The target is a bacterial toxin of the BrnT family. The site combines its N-terminal segment, an acidic helical stretch and neighbouring hydrophobic strand residues, and the binder is a 121-residue nanobody.

Target sequence: MEFDWDEGNRHKNLRHGVHDWEIEEAFGGDSSTRPAASHSRFEEERFVIFGRARTSGKYLRIVYTVREIGGHRFIRPISAVEMRQREKRRYRRRQ

Starting nanobody: QVQLVESGGGLVQAGGSLRLSCAASGFTDNFLNTYWYRQAPGKEREWVAAISYSSGHPRYADSVKGRFTISRDNAKNTVYLQMNSLKPEDTAVYYCNVVSLGLFPGSQNYWGQGTQVTVSA

Predicted structure:
Amino acid sequence: MEFDWDEGNRHKNLRHGVHDWEIEEAFGGDSSTRPAASHSRFEEERFVIFGRARTSGKYLRIVYTVREIGGHRFIRPISAVEMRQREKRRYRRRQ
Amino acid sequence: QVQLVESGGGLVQAGGSLRLSCAASGFTDNFLNTYWYRQAPGKEREWVAAISYSSGHPRYADSVKGRFTISRDNAKNTVYLQMNSLKPEDTAVYYCNVVSLGLFPGSQNYWGQGTQVTVSA
Repeated sequence: MEFDWDEGNRHKNLRHGVHDWEIEEAFGGDSSTRPAASHSRFEEERFVIFGRARTSGKYLRIVYTVREIGGHRFIRPISAVEMRQREKRRYRRRQ
Repeated sequence: QVQLVESGGGLVQAGGSLRLSCAASGFTDNFLNTYWYRQAPGKEREWVAAISYSSGHPRYADSVKGRFTISRDNAKNTVYLQMNSLKPEDTAVYYCNVVSLGLFPGSQNYWGQGTQVTVSA
């Protein structure tokens, strides 16, 4: 499984101080995921992952979807921010 | 079976260069990220460099910036660490680490056996 990066999402999270490579690292470590709330049946199903970027040390909360391209499944990041302090404490306790 | 084999270590004088390779075999999926770590005698293992598979974005520890370059040859499933302007403090066993998104969730972490780099004054 790979990441789906294009002009629509690449570098978009720099405004939150998060690099695309930090997002990729957060998926590759100890992480937890849950479905995100859907506003309607017409939206793509969204997920939230809580993970740590290994090389920068950031604790990230990332919203993503899963896309199918050419019969293969891809992770498409939508948004990423650093965890709030309460989220970070909860994440660290579960590690 | 997945294997990572580091190579290219050796003895070199200060100011010299070495190129390390991390060759991967037995992978059936794409790599996510590759990391180089090193461990000097009496010290904890430390991160040196990383490269993202999807973006190819390199990252370096401050101690090696400007001297080391990480690169990837996807056709050979090999990641390289070009080490220039070597210093005695670069002496360590160098390890590659590959993180794969195989059956997400539940990424997989692979380590090589290490290759010795010795830099003499």

Numbering is sequential along each chain, and replacements are always in the binder. Each mutant is compared with the parent sequence, the best design so far. All structures and outcomes are computational, with a predicted interface score standing in for an assay.

The first mutant combines L to S at position 32 (CDR1) with F to Y at position 104 (CDR3). L32 has no stable contact, whereas F104 rests against target M1, F27, I49, Y64 and I75. The mutant ranks lower. Neither new residue engages the target, although binder N33 and L103 gain contacts. The hydrophobic patch may reject the added hydroxyl, but the replacements are not separated.

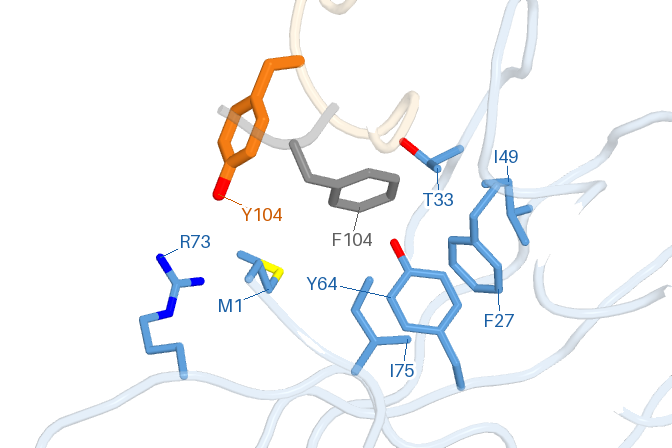
F to Y at position 104 near target F27, I49, Y64 and I75, with the old side chain gray, the new one orange and target residues blue. Throughout, dashed lines are the polar contacts of just the one model drawn; the text goes by what most predictions agree on, which may be fewer bonds.

N to K at position 30 (CDR1) replaces a hydrogen-bond partner of target E2. The replacement is predicted to be tolerated but is not retained. Lysine lies against E2 without a hydrogen bond or salt bridge, so its charge apparently goes unused.

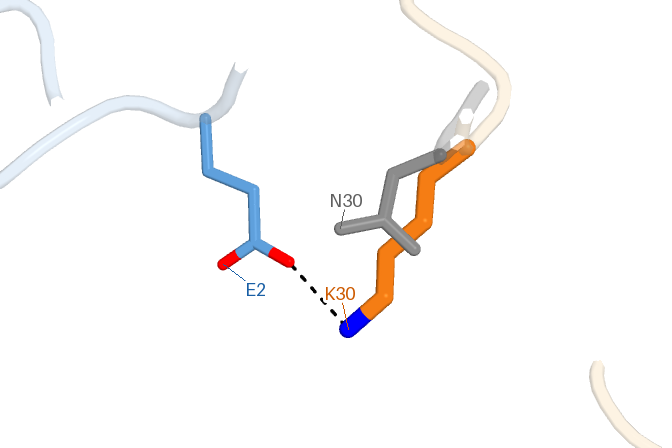
N to K at position 30, beside target E2.

In CDR3, N to Y at position 109 alters a residue that only grazes target R54. This mutant is inferior by the score. Tyrosine hydrogen-bonds to the backbone of target G28 and G29, gains that leave the decline unexplained.

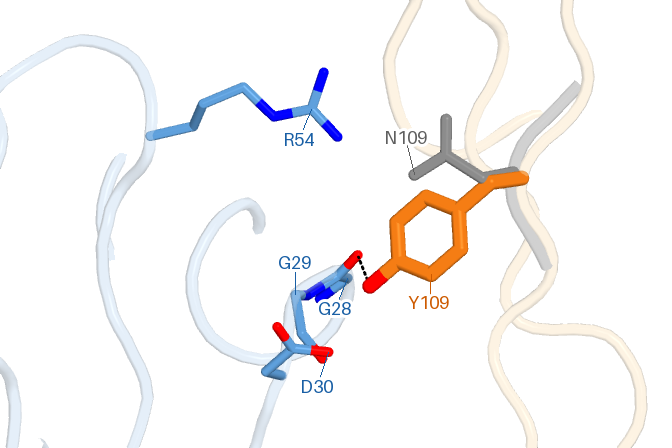
N to Y at position 109, with target G28, G29 and R54.

R to I at position 59 (CDR2) replaces an arginine that lies against target W21 and forms a salt bridge with target E25. The change is predicted to be severely damaging, and no reliable complex is modelled. Isoleucine probably lacks the reach and polarity suited to this aromatic, acidic surface.

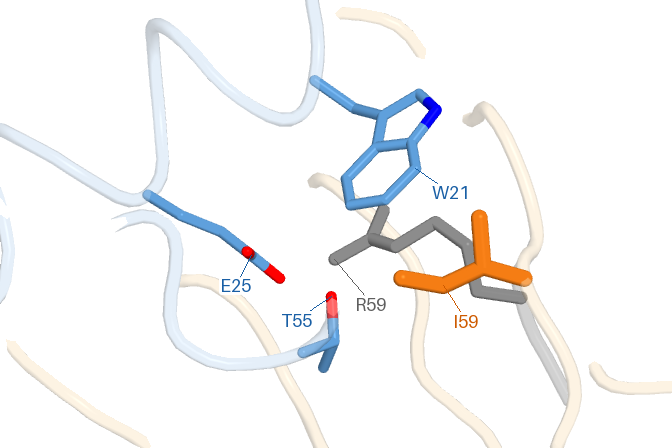
R to I at position 59, near target W21 and E25.

N to S at position 30 is paired with L to I at position 32. N30 hydrogen-bonds to target E2, while L32 has no consistent partner. The pair ranks higher and becomes the parent sequence. Serine preserves the bond, isoleucine meets target F3, and binder L101 reaches target M1. Added hydrophobic contact may account for the joint gain.

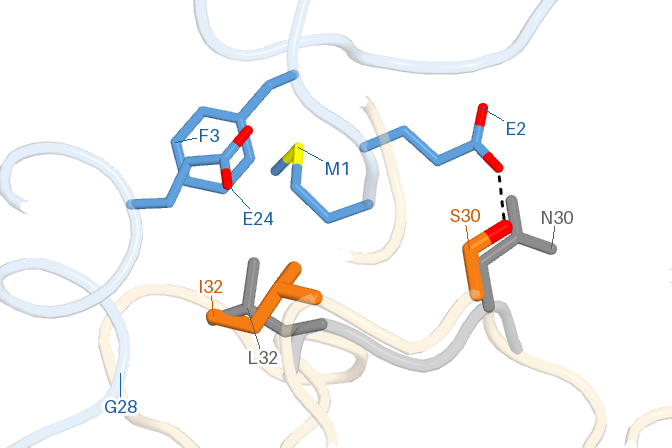
N to S at position 30 and L to I at position 32, near target M1, E2 and F3.

Another mutant carries S to Y at position 30 and S to R at position 107 (CDR3). The serines hydrogen-bond to target E2 and the backbone of target G28, respectively. It ranks far lower and yields no dependable binding geometry. Crowding is plausible, particularly against the glycine, although either replacement could be responsible.

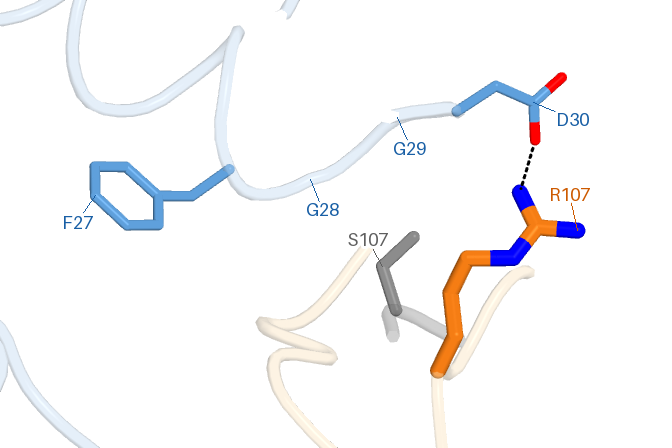
S to R at position 107, near target F27, G28 and G29.

P to S at position 105 (CDR3) removes a proline in marginal contact with target T33. The ranking is essentially unchanged, and the parent sequence stands. Serine finds no lasting partner and contacts elsewhere rearrange, suggesting that little depends on this side chain.

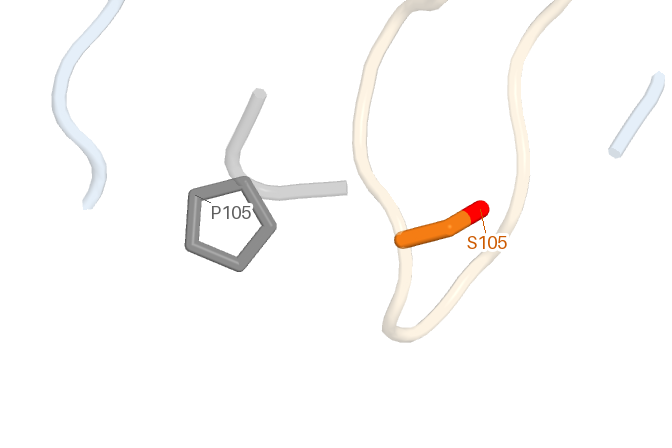
P to S at position 105, with the old binder overlaid on the new pose and no target residue near enough to draw.

R to Y at position 59 accompanies P to M at position 105. The arginine engages target W21 and E25, and the proline skims target T33. The mutant is greatly inferior by the score, with no credible complex. The earlier single replacements make loss of arginine the likelier cause, though methionine is untested alone.

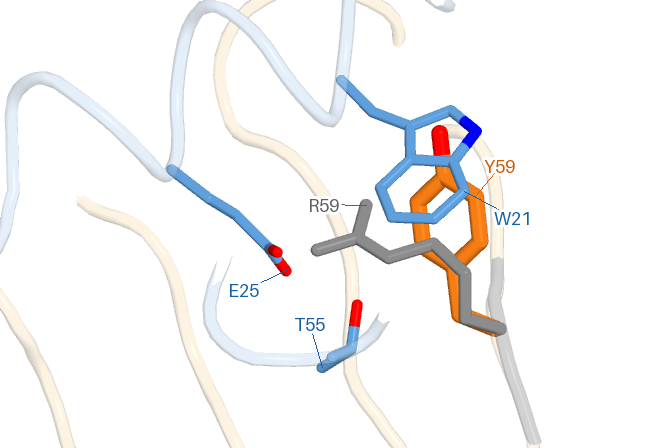
R to Y at position 59, overlaid on the parent pose near target W21 and E25.

I to H at position 32 is combined with A to D at position 50 (CDR2). I32 contacts target F3, and A50 lightly touches target T55. Binding is predicted to be much weaker, and the placement of the nanobody becomes uncertain. Histidine may suit F3 poorly, or aspartate may bring an unfavorable charge to an acidic site.

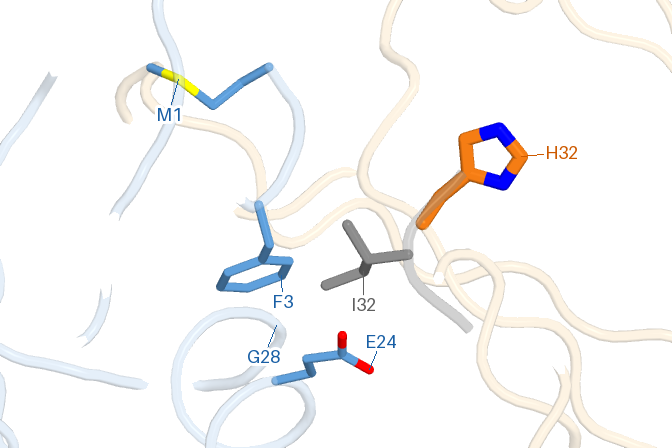
I to H at position 32, overlaid on the parent pose near target M1 and F3.

I to N at position 32 and S to Y at position 52 (CDR2) replace partners of target F3 and E24, respectively. Together they rank lower. Tyrosine contacts target W21 and hydrogen-bonds to target E25, but asparagine is unengaged and binder H57 leaves W21. These losses may outweigh the new contacts.

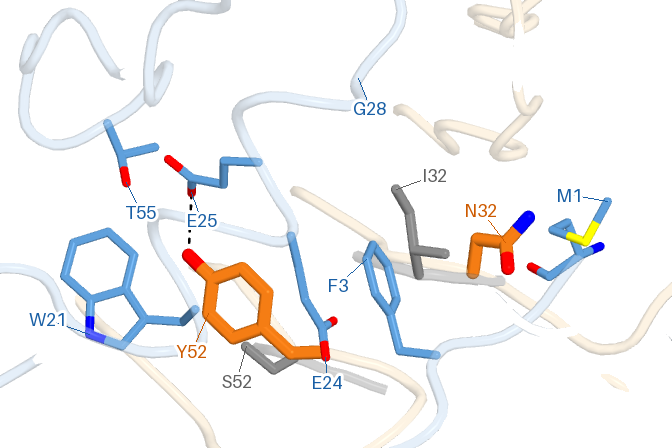
S to Y at position 52 and I to N at position 32, with target F3, W21, E24 and E25.

Y to F at position 35 (CDR1) deletes a hydroxyl bonded to target E25 from a ring that also contacts target R54 and T55. The mutant is predicted to bind more weakly. The ring contacts persist, but the E25 bond disappears, as does that between binder S107 and target G28. The hydroxyl therefore seems to help position the binder.

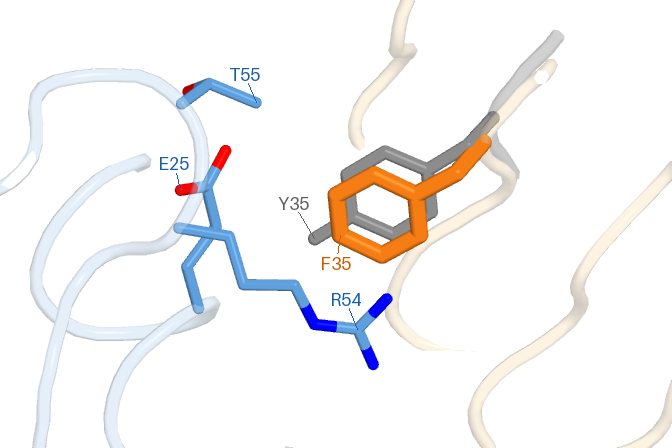
Y to F at position 35, among target E25, R54 and T55.

Y to R at position 53 (CDR2) changes a residue that scarcely reaches target E2. It is predicted to be advantageous and enters the parent sequence. Arginine forms a salt bridge with E2, which probably outweighs the contacts lost with target E24 and M1.

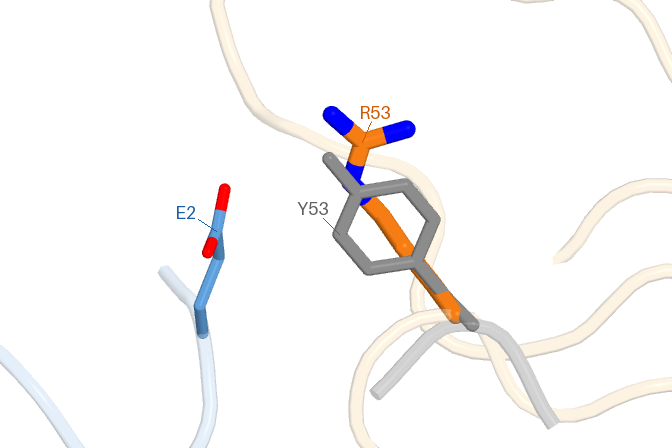
Y to R at position 53, beside target E2.

N to L at position 33 (CDR1) comes with S to T at position 55 (CDR2). Both original residues brush target E24, and N33 also brushes target E25. The mutant is superior by the score, and both replacements are carried forward. Leucine lies along the two glutamates, presumably against their aliphatic portions, and threonine meets target W5. Closer packing may explain the joint gain, which comes despite loss of the salt bridge from binder R59 and a hydrogen bond from binder H57.

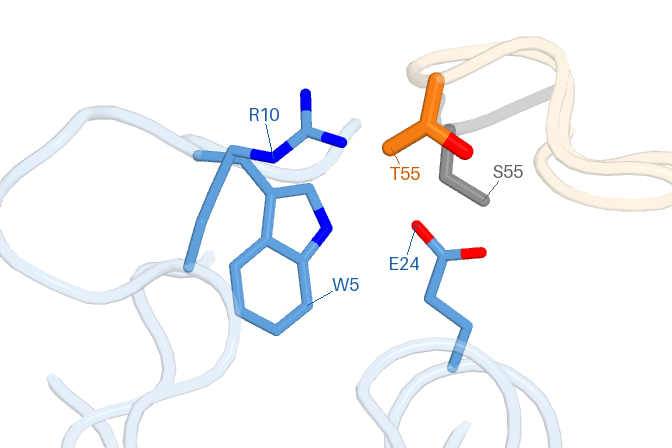
S to T at position 55, near target W5, R10 and E24.

Within CDR3, L to I at position 101 is paired with F to I at position 104. L101 contacts target F3 and F27, and F104 occupies the patch around target I49, Y64 and I75. This combination ranks lower. I101 keeps the leucine's partners and adds target I75 and a backbone bond to target M1, but I104 disengages. As with tyrosine, the vacated patch is the likely cost, so hydrophobicity alone seems insufficient.

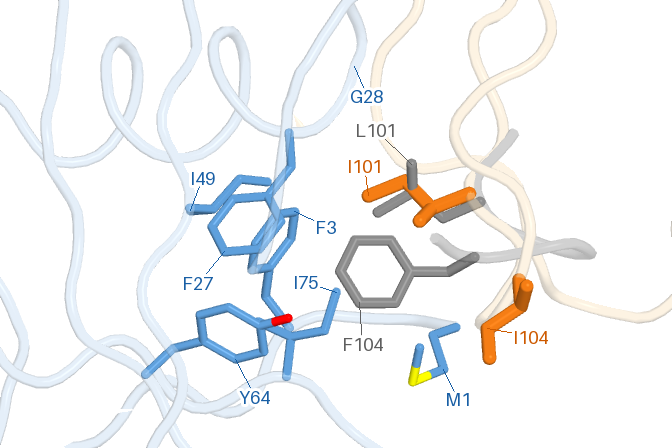
L to I at position 101 and F to I at position 104, with target F3, F27, I49, Y64 and I75.

I to W at position 32 enlarges the side chain facing target F3. The result is far inferior by the score. Tryptophan touches target M1, E2 and F3, so the contacts do not explain the drop, although its bulk may fit poorly.

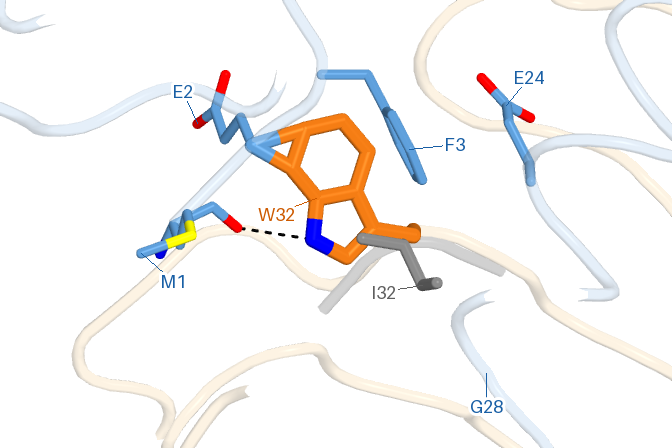
I to W at position 32, against target M1, E2 and F3.

S to R at position 54 (CDR2) replaces a serine hydrogen-bonded to target E24. It is predicted to be neutral and is not adopted. Arginine forms a salt bridge with target E2, bonds to the backbone of target F3 and contacts target W5. Because binder R53 already pairs with E2, another charge may add little.

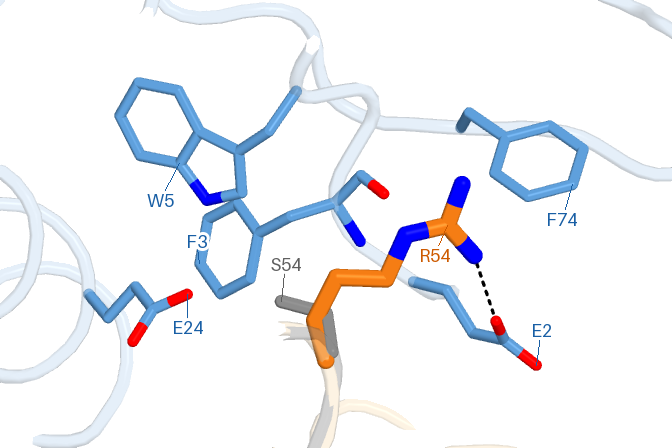
S to R at position 54, near target E2, F3, W5 and E24.

L to K at position 33 alters the residue lying along target E24 and E25. The mutant ranks far lower, and no trustworthy complex emerges. Despite the complementary charge, this position may be too enclosed to accommodate lysine.

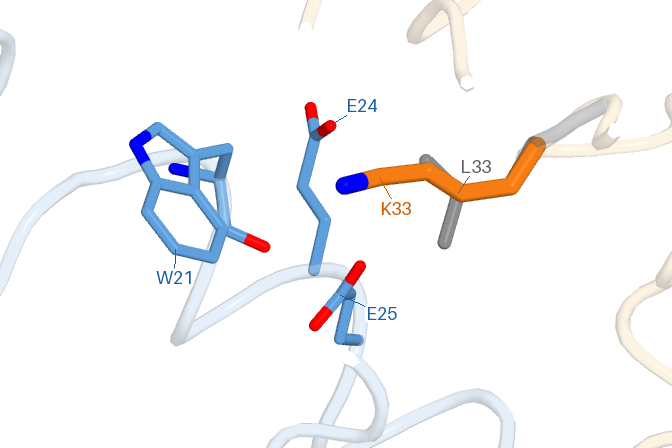
L to K at position 33, overlaid on the parent pose near target W21, E24 and E25.

The best design carries S30, I32, L33, R53 and T55. It ranks far above the starting nanobody, and its interface is predicted with confidence.

Final nanobody: QVQLVESGGGLVQAGGSLRLSCAASGFTDSFILTYWYRQAPGKEREWVAAISRSTGHPRYADSVKGRFTISRDNAKNTVYLQMNSLKPEDTAVYYCNVVSLGLFPGSQNYWGQGTQVTVSA

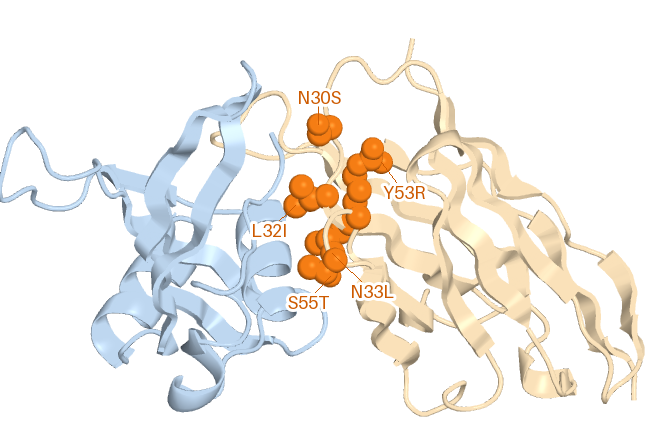
The final complex, with the target pale blue, the binder pale orange and side chains that differ from the start as orange spheres.

Against this target, the predictions favor phenylalanine at binder position 104, covering target M1, F27, I49, Y64 and I75, with moderately sized aliphatic residues at 32 and 101 against target F3. They favor leucine at 33 along target E24 and E25, and threonine at 55 beside target W5, though these two are supported as a pair. The preferred polar partners are a tyrosine at 35 for target E25, arginine at 53 for target E2, and arginine at 59 beside target W21, even without its salt bridge. Serines at 30, 52 and 107 maintain hydrogen bonds, while position 105 accepts proline or serine.

The predictions argue against tryptophan at 32, lysine at 33, tyrosine at 109, and loss of R59 or the Y35 hydroxyl. Combined replacements also caution against polar residues at 32 and against replacing F104. Positive charge is favored only at particular positions on this acidic site, and additional contacts alone do not ensure a higher ranking.